# Side-chain changes in a minibinder against a Bacteroidales DUF4595 protein

Our target was a DUF4595 domain-containing protein from Bacteroidales.

Target sequence: MKLYTLCLLLLIASQSCVAQKNKKTTTMKTTERFDVQYYKSIIKKKNSYEGATSAQYVERNGTETYVSFNEDGFVLQEIKPFAYEMIVKNYYKNCILKSKGKLLCHSSVKIGIWCEYDKQGNLIKETDEDKKFEKLRLKPINILRWLEKEGYIDRKTGKGQEKFVKEGDEPNIDIYFWLSTRAEGSKTIPAGWSIDITEHGMCTTHSFNAETGEYLGNTTQVVYE

Starting minibinder: MKDFLALLKFLYLNFPEIFRQSREELLEYIKALAKKEGEDFTEEQFQEILEKIISYVSKVESQ

Predicted structure:
Amino acid sequence: MKLYTLCLLLLIASQSCVAQKNKKTTTMKTTERFDVQYYKSIIKKKNSYEGATSAQYVERNGTETYVSFNEDGFVLQEIKPFAYEMIVKNYYKNCILKSKGKLLCHSSVKIGIWCEYDKQGNLIKETDEDKKFEKLRLKPINILRWLEKEGYIDRKTGKGQEKFVKEGDEPNIDIYFWLSTRAEGSKTIPAGWSIDITEHGMCTTHSFNAETGEYLGNTTQVVYE
Amino acid sequence: MKDFLALLKFLYLNFPEIFRQSREELLEYIKALAKKEGEDFTEEQFQEILEKIISYVSKVESQ
């Protein structure tokens, strides 16, 4: 194996072999399959409606799980104990993994390495979603630290983790991110973070300049009528 | 649409003067911004967005 690679790819050995072999978590082919019968039985157990196609539940090990049978395939979303990220997996109808990656908790913000596969399980695209934060003062970890400083999360205890199964009066947290943009040809809008905290009928929106790290202030509005 | 509404709230904090334009001017601004962000909203969705952001600003400024 090594001798064959060295003989045929000497010109590329310094670049392609190192890059590929240094990515232990990414493989060129997935054997991961969606377990249709397992999740079908769970959907039946978790729903009183016999035609239900999705379920939200907590596994014995504490993992929050959402599963959905869609027209185009299957979706699995998981939040492990003490994690402040959501694992997202999409599968083809043939049960082969279609895509996999992570979202920052309480958000649709992609983080980490996202992988896409073809219907035969071959890796066709790999995206480093952390690259968009590379030059910013405020990265996802800084948002988690702010939430912890303010008392909304505690990474040591799992306080404030995203939950699919609703319980209690915990604040609802929504996190948003956008890249710098120039609207209307006038002012450049800086890259930014926004955090909505909703509790007791009030939503407070906190805003940050992600480029400078500056807290821009907040606004509060009533959300219940 | 949720992410786009959040961007408009962020803009209000940074550039509140945008939201003091006429309804028609604000709608035109919103449509231009949505296009730049790659959003493909219908006219009905733009009217909904406009109503929601006008309501948001009104509530914030009356408090």

All the structures and binding outcomes that follow came from computation, and none was measured.

## 1. Asp3→Ala

We begin in the binder's first helix, where Asp3→Ala left predicted binding about the same. The aspartate had rested against the target's Tyr176, but the alanine variant could not be placed reliably, so its contacts offered no explanation. The starting design remained the parent sequence, meaning the best so far, on which the next step was built.

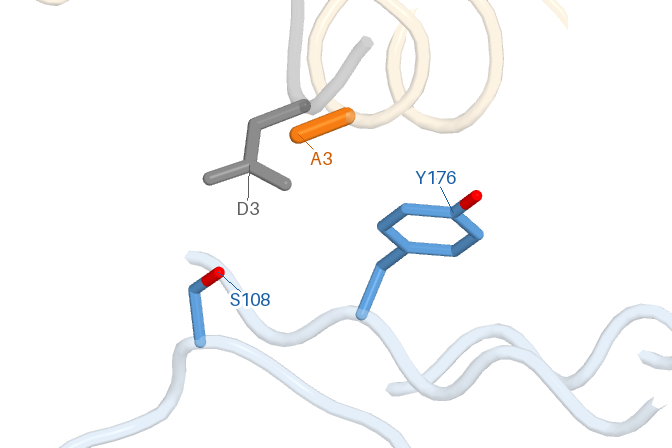
Asp3→Ala beside target Ser108 and Tyr176, with the old side chain in gray, the new one in orange and target residues in blue. Throughout, dashed lines are the polar contacts of just the one model drawn; the discussion ignores those that don't recur across predictions.

## 2. Leu11→Asn + Tyr29→His

The pair Leu11→Asn + Tyr29→His ranked worse and was dropped. Binder Leu11 had lain against target Ile189, and binder Tyr29 against Ala183 in the same target loop. More polar side chains may have suited these nonpolar partners poorly, but the variant's pose was uncertain, and we cannot blame either change alone.

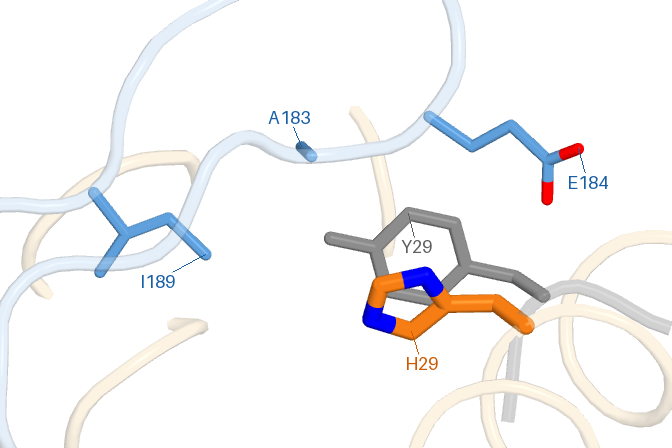
Tyr29→His with target Ala183, Glu184 and Ile189.

## 3. Asp3→Leu + Ala6→Ile

With Asp3→Leu + Ala6→Ile, predicted binding was weaker, so the parent sequence stood. Both original residues had touched the target's Tyr176. You might expect greasier side chains to suit an aromatic ring, but perhaps the branched isoleucine needed too much room. With simultaneous changes and no dependable structure, that remained a guess.

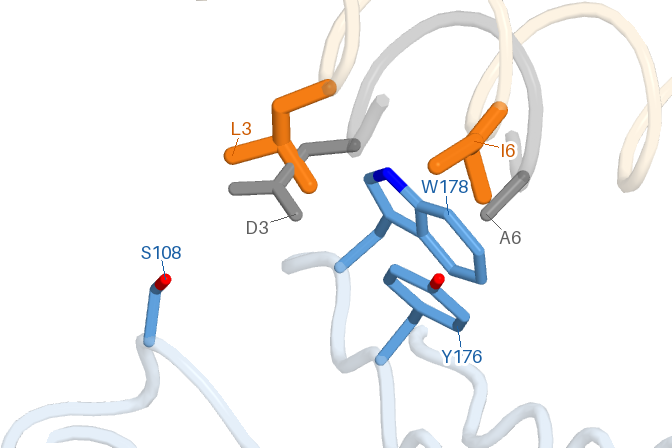
Asp3→Leu + Ala6→Ile near target Ser108, Tyr176 and Trp178.

## 4. Leu13→Val

Leu13→Val ranked better and gave us a new parent sequence. Leucine had reached from the first helix to target Thr219, whereas valine settled against target Ser207 and Leu216. Next door, binder Asn14 picked up target Pro190, and binder Phe15 picked up target Thr188. The shorter side chain may have let this end of the helix sit more comfortably on the target's strands.

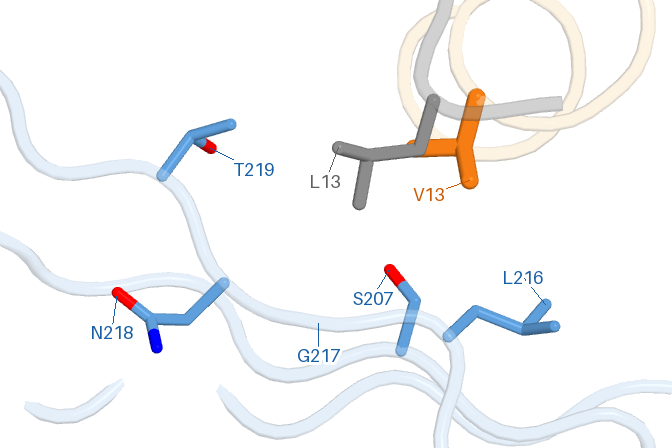
Leu13→Val among target Ser207, Leu216 and Thr219.

## 5. Phe15→Ser + Lys59→Gln

The predicted effect of Phe15→Ser + Lys59→Gln was large and positive, and both changes were carried forward. In a binder loop, Phe15 had leaned on target Lys187, Thr188 and Ile189, a stretch that serine only grazed. In the fourth helix, Lys59 had hardly reached the target, but glutamine lay against its Gln221 and hydrogen-bonded to the backbone of its Val222.

Meanwhile, binder Asn14 moved from target Pro190 to Ile189, binder Tyr56 added packing on target Thr219, and binder Phe10 lost target Leu216. The new hydrogen bond is a tempting explanation, but shedding the bulky ring could also have helped.

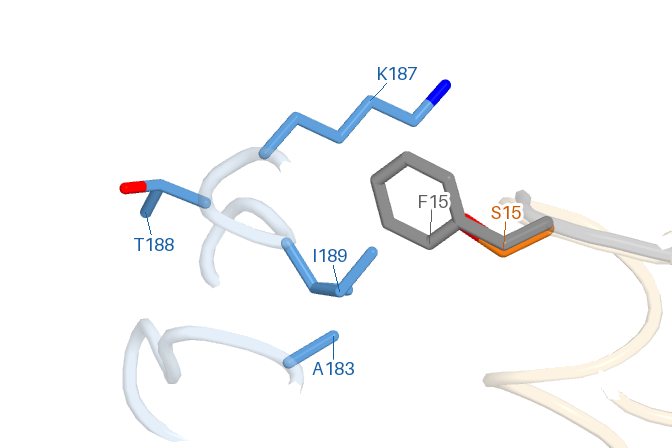
Phe15→Ser beside target Lys187, Thr188 and Ile189.

## 6. Tyr56→Glu

Tyr56→Glu made predicted binding far weaker and was rejected. From the fourth helix, tyrosine had hydrogen-bonded to target Thr219 while packing against both that residue and target Gln221. No trustworthy pose emerged for the variant. Glutamate can accept hydrogen bonds too, but it probably lacked the reach and broad surface of the ring.

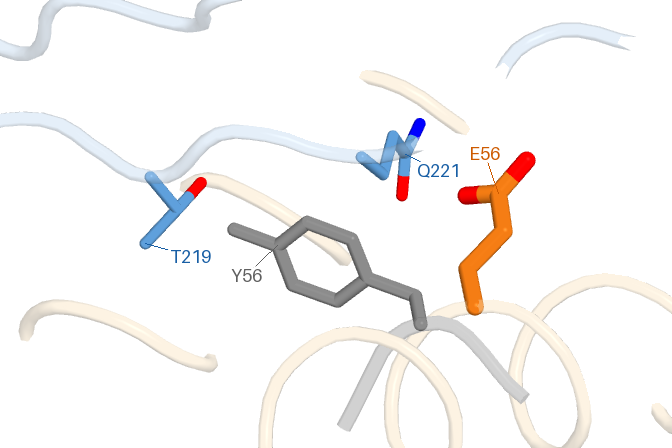
Tyr56→Glu with target Thr219 and Gln221.

## 7. Gln59→Arg

A turn further along, Gln59→Arg ranked far worse, and glutamine stayed. Arginine merely brushed target Gln221, Val222 and Glu225, giving up glutamine's packing and its backbone hydrogen bond. Binder Gln63 also lost its hydrogen bond to the backbone of target Thr220. Like lysine before it, arginine engaged this strand poorly, suggesting that a neutral amide fitted better than a long, positive side chain.

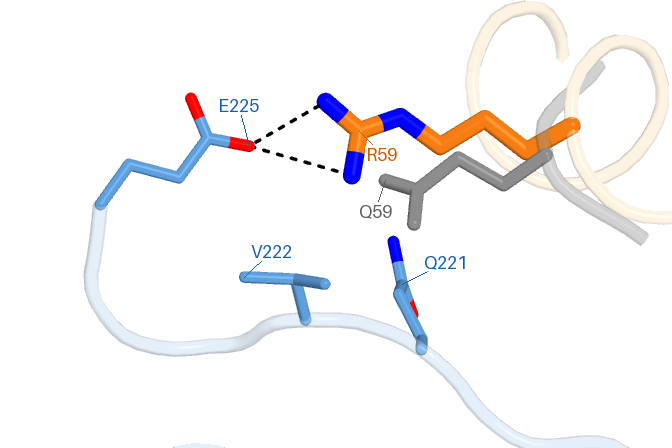
Gln59→Arg near target Gln221, Val222 and Glu225.

## 8. Leu7→Met + Val13→Tyr

Back in the first helix, Leu7→Met + Val13→Tyr had a strongly negative predicted effect, and neither change was kept. Methionine preserved leucine's contact with target Trp178. Tyrosine gave up valine's contact with target Ser207, but stayed on target Leu216 and hydrogen-bonded to its backbone.

Now consider the rest of the binder. Its Phe10 traded target Gly192 for Pro190 and Leu216, and its Leu33 gained target Ala183. Its Ala6 left target Trp178, however, and its Lys2 lost a salt bridge to target Asp174. The large tyrosine may have displaced the helix, although methionine could have contributed.

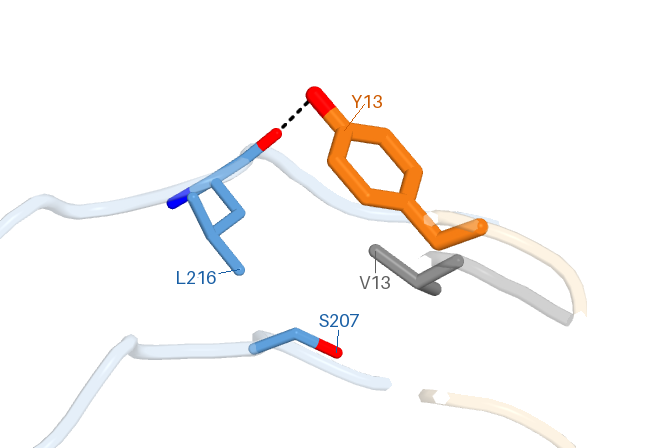
Val13→Tyr beside target Ser207 and Leu216.

## 9. Asn14→Leu

Predicted binding grew stronger with Asn14→Leu, which entered the parent sequence. Asparagine had touched target Ile189, while leucine lay against target Pro190, whose nonpolar ring plausibly favored a hydrocarbon neighbor. Binder Val13 lost target Ser207, but binder Phe10 recovered target Leu216. In the binder's third helix, Lys36 met target Arg182 and Glu37 hydrogen-bonded to target Thr181, so the benefit may have been spread across the interface.

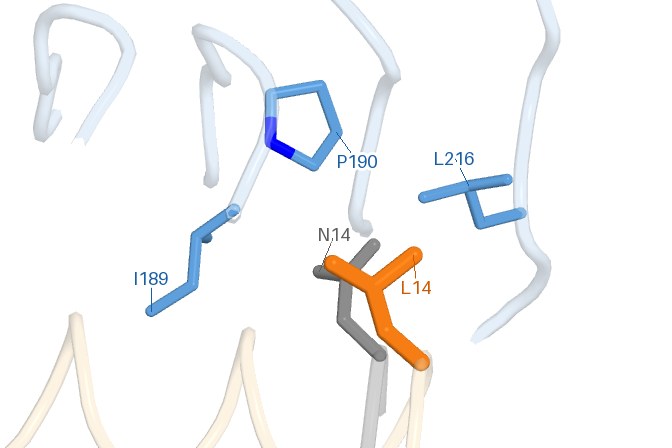
Asn14→Leu with target Ile189, Pro190 and Leu216.

## 10. Leu11→Ala

Leu11→Ala ranked better and was retained. Notice that the direct contact shrank: leucine had pressed on target Ile189, and alanine scarcely reached it. However, binder Leu7, Leu14 and Tyr29 gained contacts with target Thr181, Ile189 and Ser186, respectively, while binder Lys36 slipped off target Arg182. One reading is that a small side chain let the target loop settle against the surrounding residues.

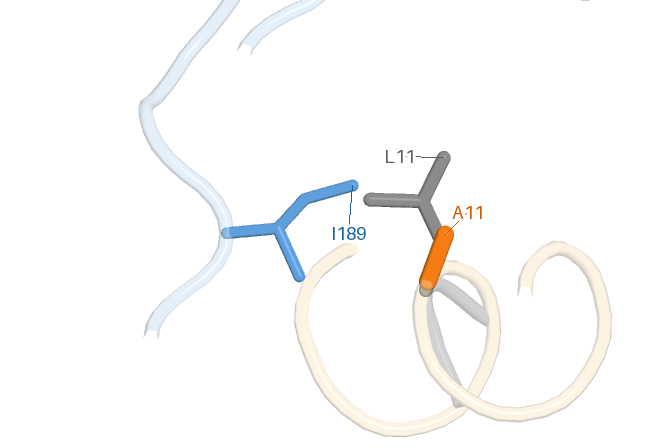
Leu11→Ala next to target Ile189.

## 11. Lys36→Gly

In the third helix, Lys36→Gly made no appreciable difference to the ranking and was not adopted. Lysine had only skimmed target Thr181 and Arg182, and glycine made just a glancing contact with the latter. Binder Leu33 gained target Arg182 as binder Leu14 lost target Ile189. Apparently the lysine had been contributing little.

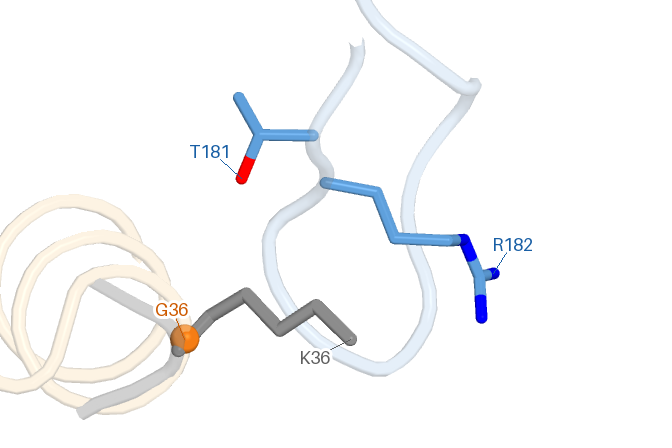
Lys36→Gly near target Thr181 and Arg182.

## 12. Lys36→Glu

Reversing the charge with Lys36→Glu had a neutral predicted effect, so the parent sequence held. Glutamate packed against target Arg182 more fully than lysine had. Opposite charges might seem an easy gain, but no salt bridge appeared, and the extra contact brought no evident advantage.

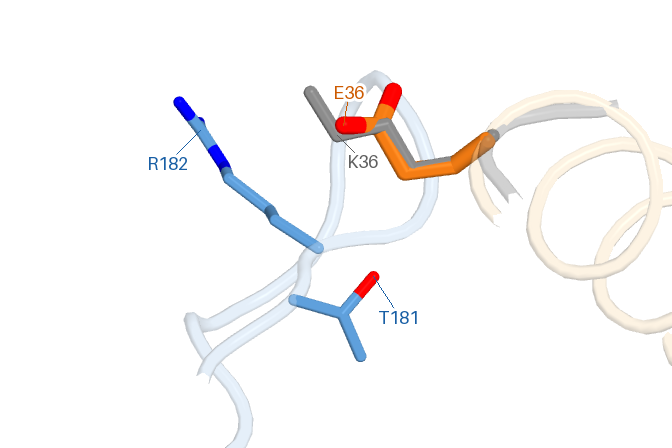
Lys36→Glu with target Thr181 and Arg182.

## 13. Asp3→Ala + Val57→Ile

Asp3→Ala + Val57→Ile ranked about level with the parent sequence and was set aside. Alanine still touched target Tyr176 but could not make aspartate's hydrogen bond to target Ser108. At binder position 57, neither side chain had a lasting target contact. Binder Lys2 lost its salt bridge to target Asp174, and binder Leu14 lost target Ile189, which suggested that these interactions were dispensable here.

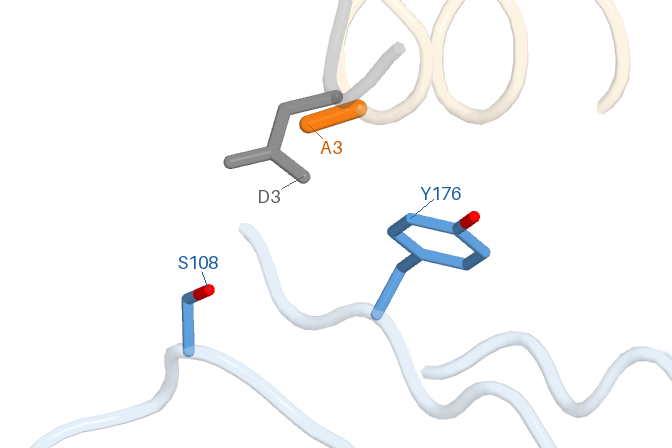
Asp3→Ala near target Ser108 and Tyr176.

## 14. Leu7→Ala

With Leu7→Ala, predicted binding was far weaker, and leucine kept its place. It had spanned target Trp178, Thr181 and Ile189, linking a strand to the adjoining loop. Alanine managed only a faint touch on Trp178, and binder Leu33 also lost target Ile189. The same truncation that helped at binder position 11 probably left a hydrophobic cavity here, just one helical turn away.

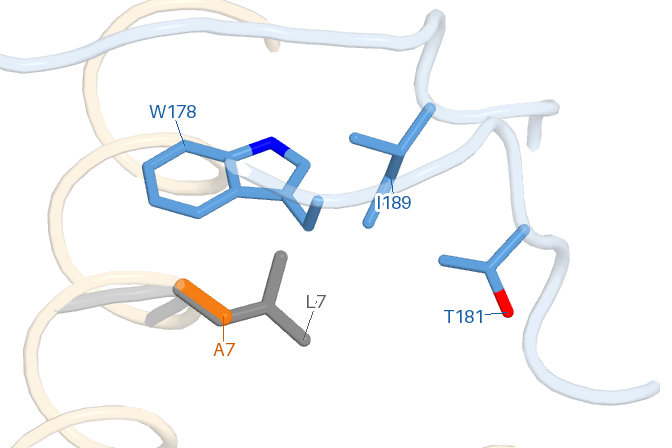
Leu7→Ala among target Trp178, Thr181 and Ile189.

## 15. Asp3→Gly

Asp3→Gly left the ranking essentially unchanged and was not carried forward. The hydrogen bond to target Ser108 disappeared, along with most of the contact with target Tyr176. Binder Lys2 also let go of target Asp174 and Tyr176. Once again, the tip of the first helix seemed to matter little.

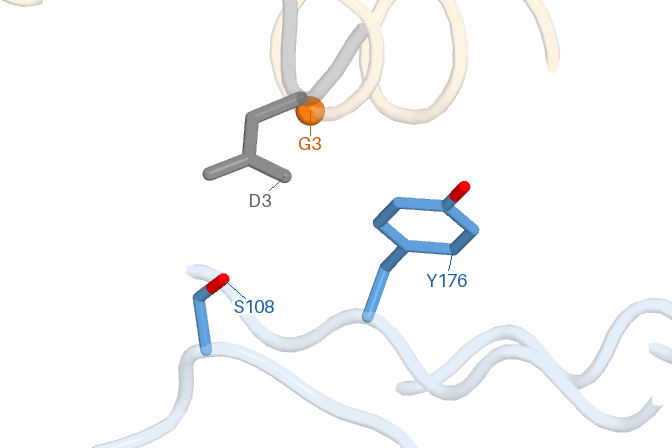
Asp3→Gly beside target Ser108 and Tyr176.

## 16. Phe10→Leu

The predicted effect of Phe10→Leu was negative, so phenylalanine remained. Its ring had nestled among target Trp178, Ile189, Gly192, Ser207, Phe208 and Leu216, of which leucine retained only Ile189. Being hydrophobic was apparently not enough, and this pocket seemed to need the size and flat shape of the ring.

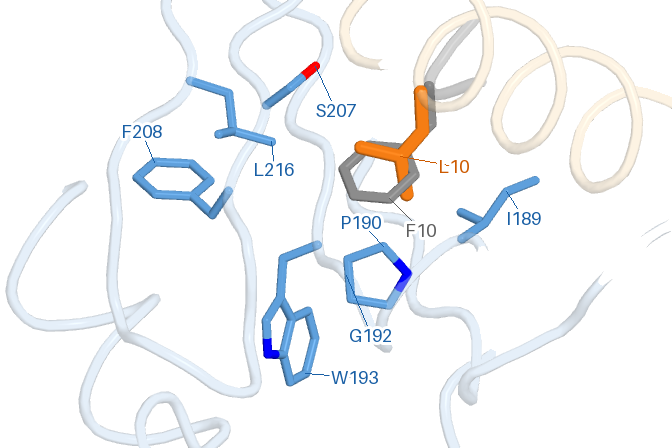
Phe10→Leu among target Ile189, Gly192, Ser207, Phe208 and Leu216.

## 17. Asp3→Glu

After Asp3→Glu, predicted binding was much as before, and the parent sequence was kept. The longer acid stayed against target Tyr176 but missed the hydrogen bond to target Ser108. Together with alanine and glycine, it pointed to a tolerant position.

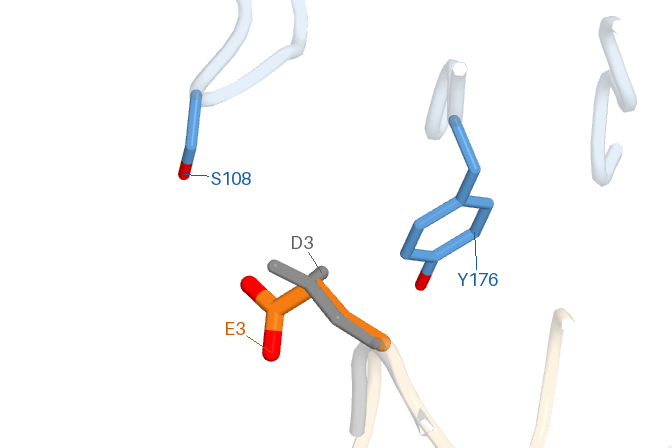
Asp3→Glu with target Ser108 and Tyr176.

## 18. Lys36→Gln

Lys36→Gln ranked about the same and was not taken up. Glutamine rested against target Arg182, which lysine had only grazed. Positive, negative and neutral residues had thus all fared alike here, suggesting that this contact was peripheral.

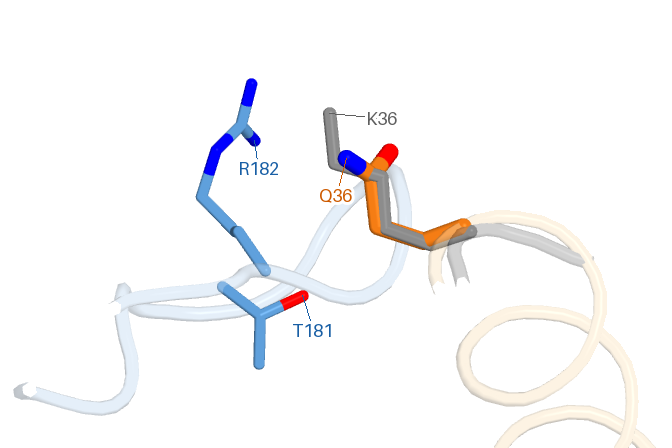
Lys36→Gln beside target Thr181 and Arg182.

## The best design and what this target wants

The best design came from step 10. It carried Leu11→Ala + Leu13→Val + Asn14→Leu + Phe15→Ser + Lys59→Gln, ranked far better than the start, and had a confidently predicted interface.

Final sequence: MKDFLALLKFAYVLSPEIFRQSREELLEYIKALAKKEGEDFTEEQFQEILEKIISYVSQVESQ

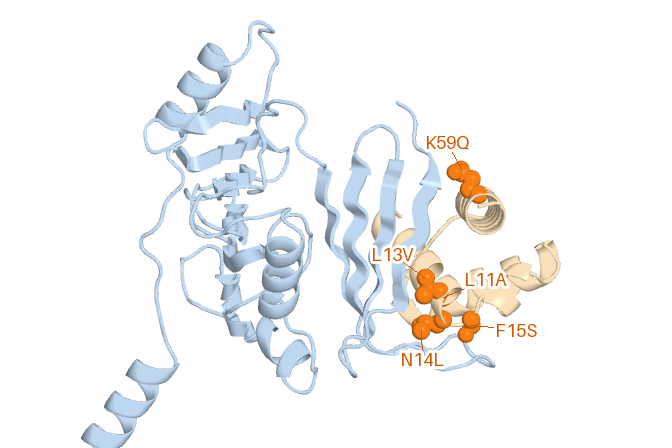
The whole final complex, with the target in pale blue, the binder in pale orange and side chains that differ from the start as orange spheres.

So what should you take away? In the binder's first helix, the predictions favored a hydrophobic core of contacts: leucine at 7 against target Trp178, phenylalanine at 10 between the target's strands and its Ile189, and leucine at 14 on target Pro190. Around these they favored small residues, with alanine at 11, valine at 13 and perhaps serine at 15, which was never tested alone.

In the fourth helix, they favored uncharged side chains that both packed and hydrogen-bonded along the target strand from Thr219 to Val222, namely tyrosine at 56 and glutamine at 59. Binder positions 3 and 36 accepted every single change tried.

The predictions argued against shrinking binder Leu7 or Phe10, against glutamate at 56 or arginine at 59 and, less certainly, against added bulk at 6 or 13.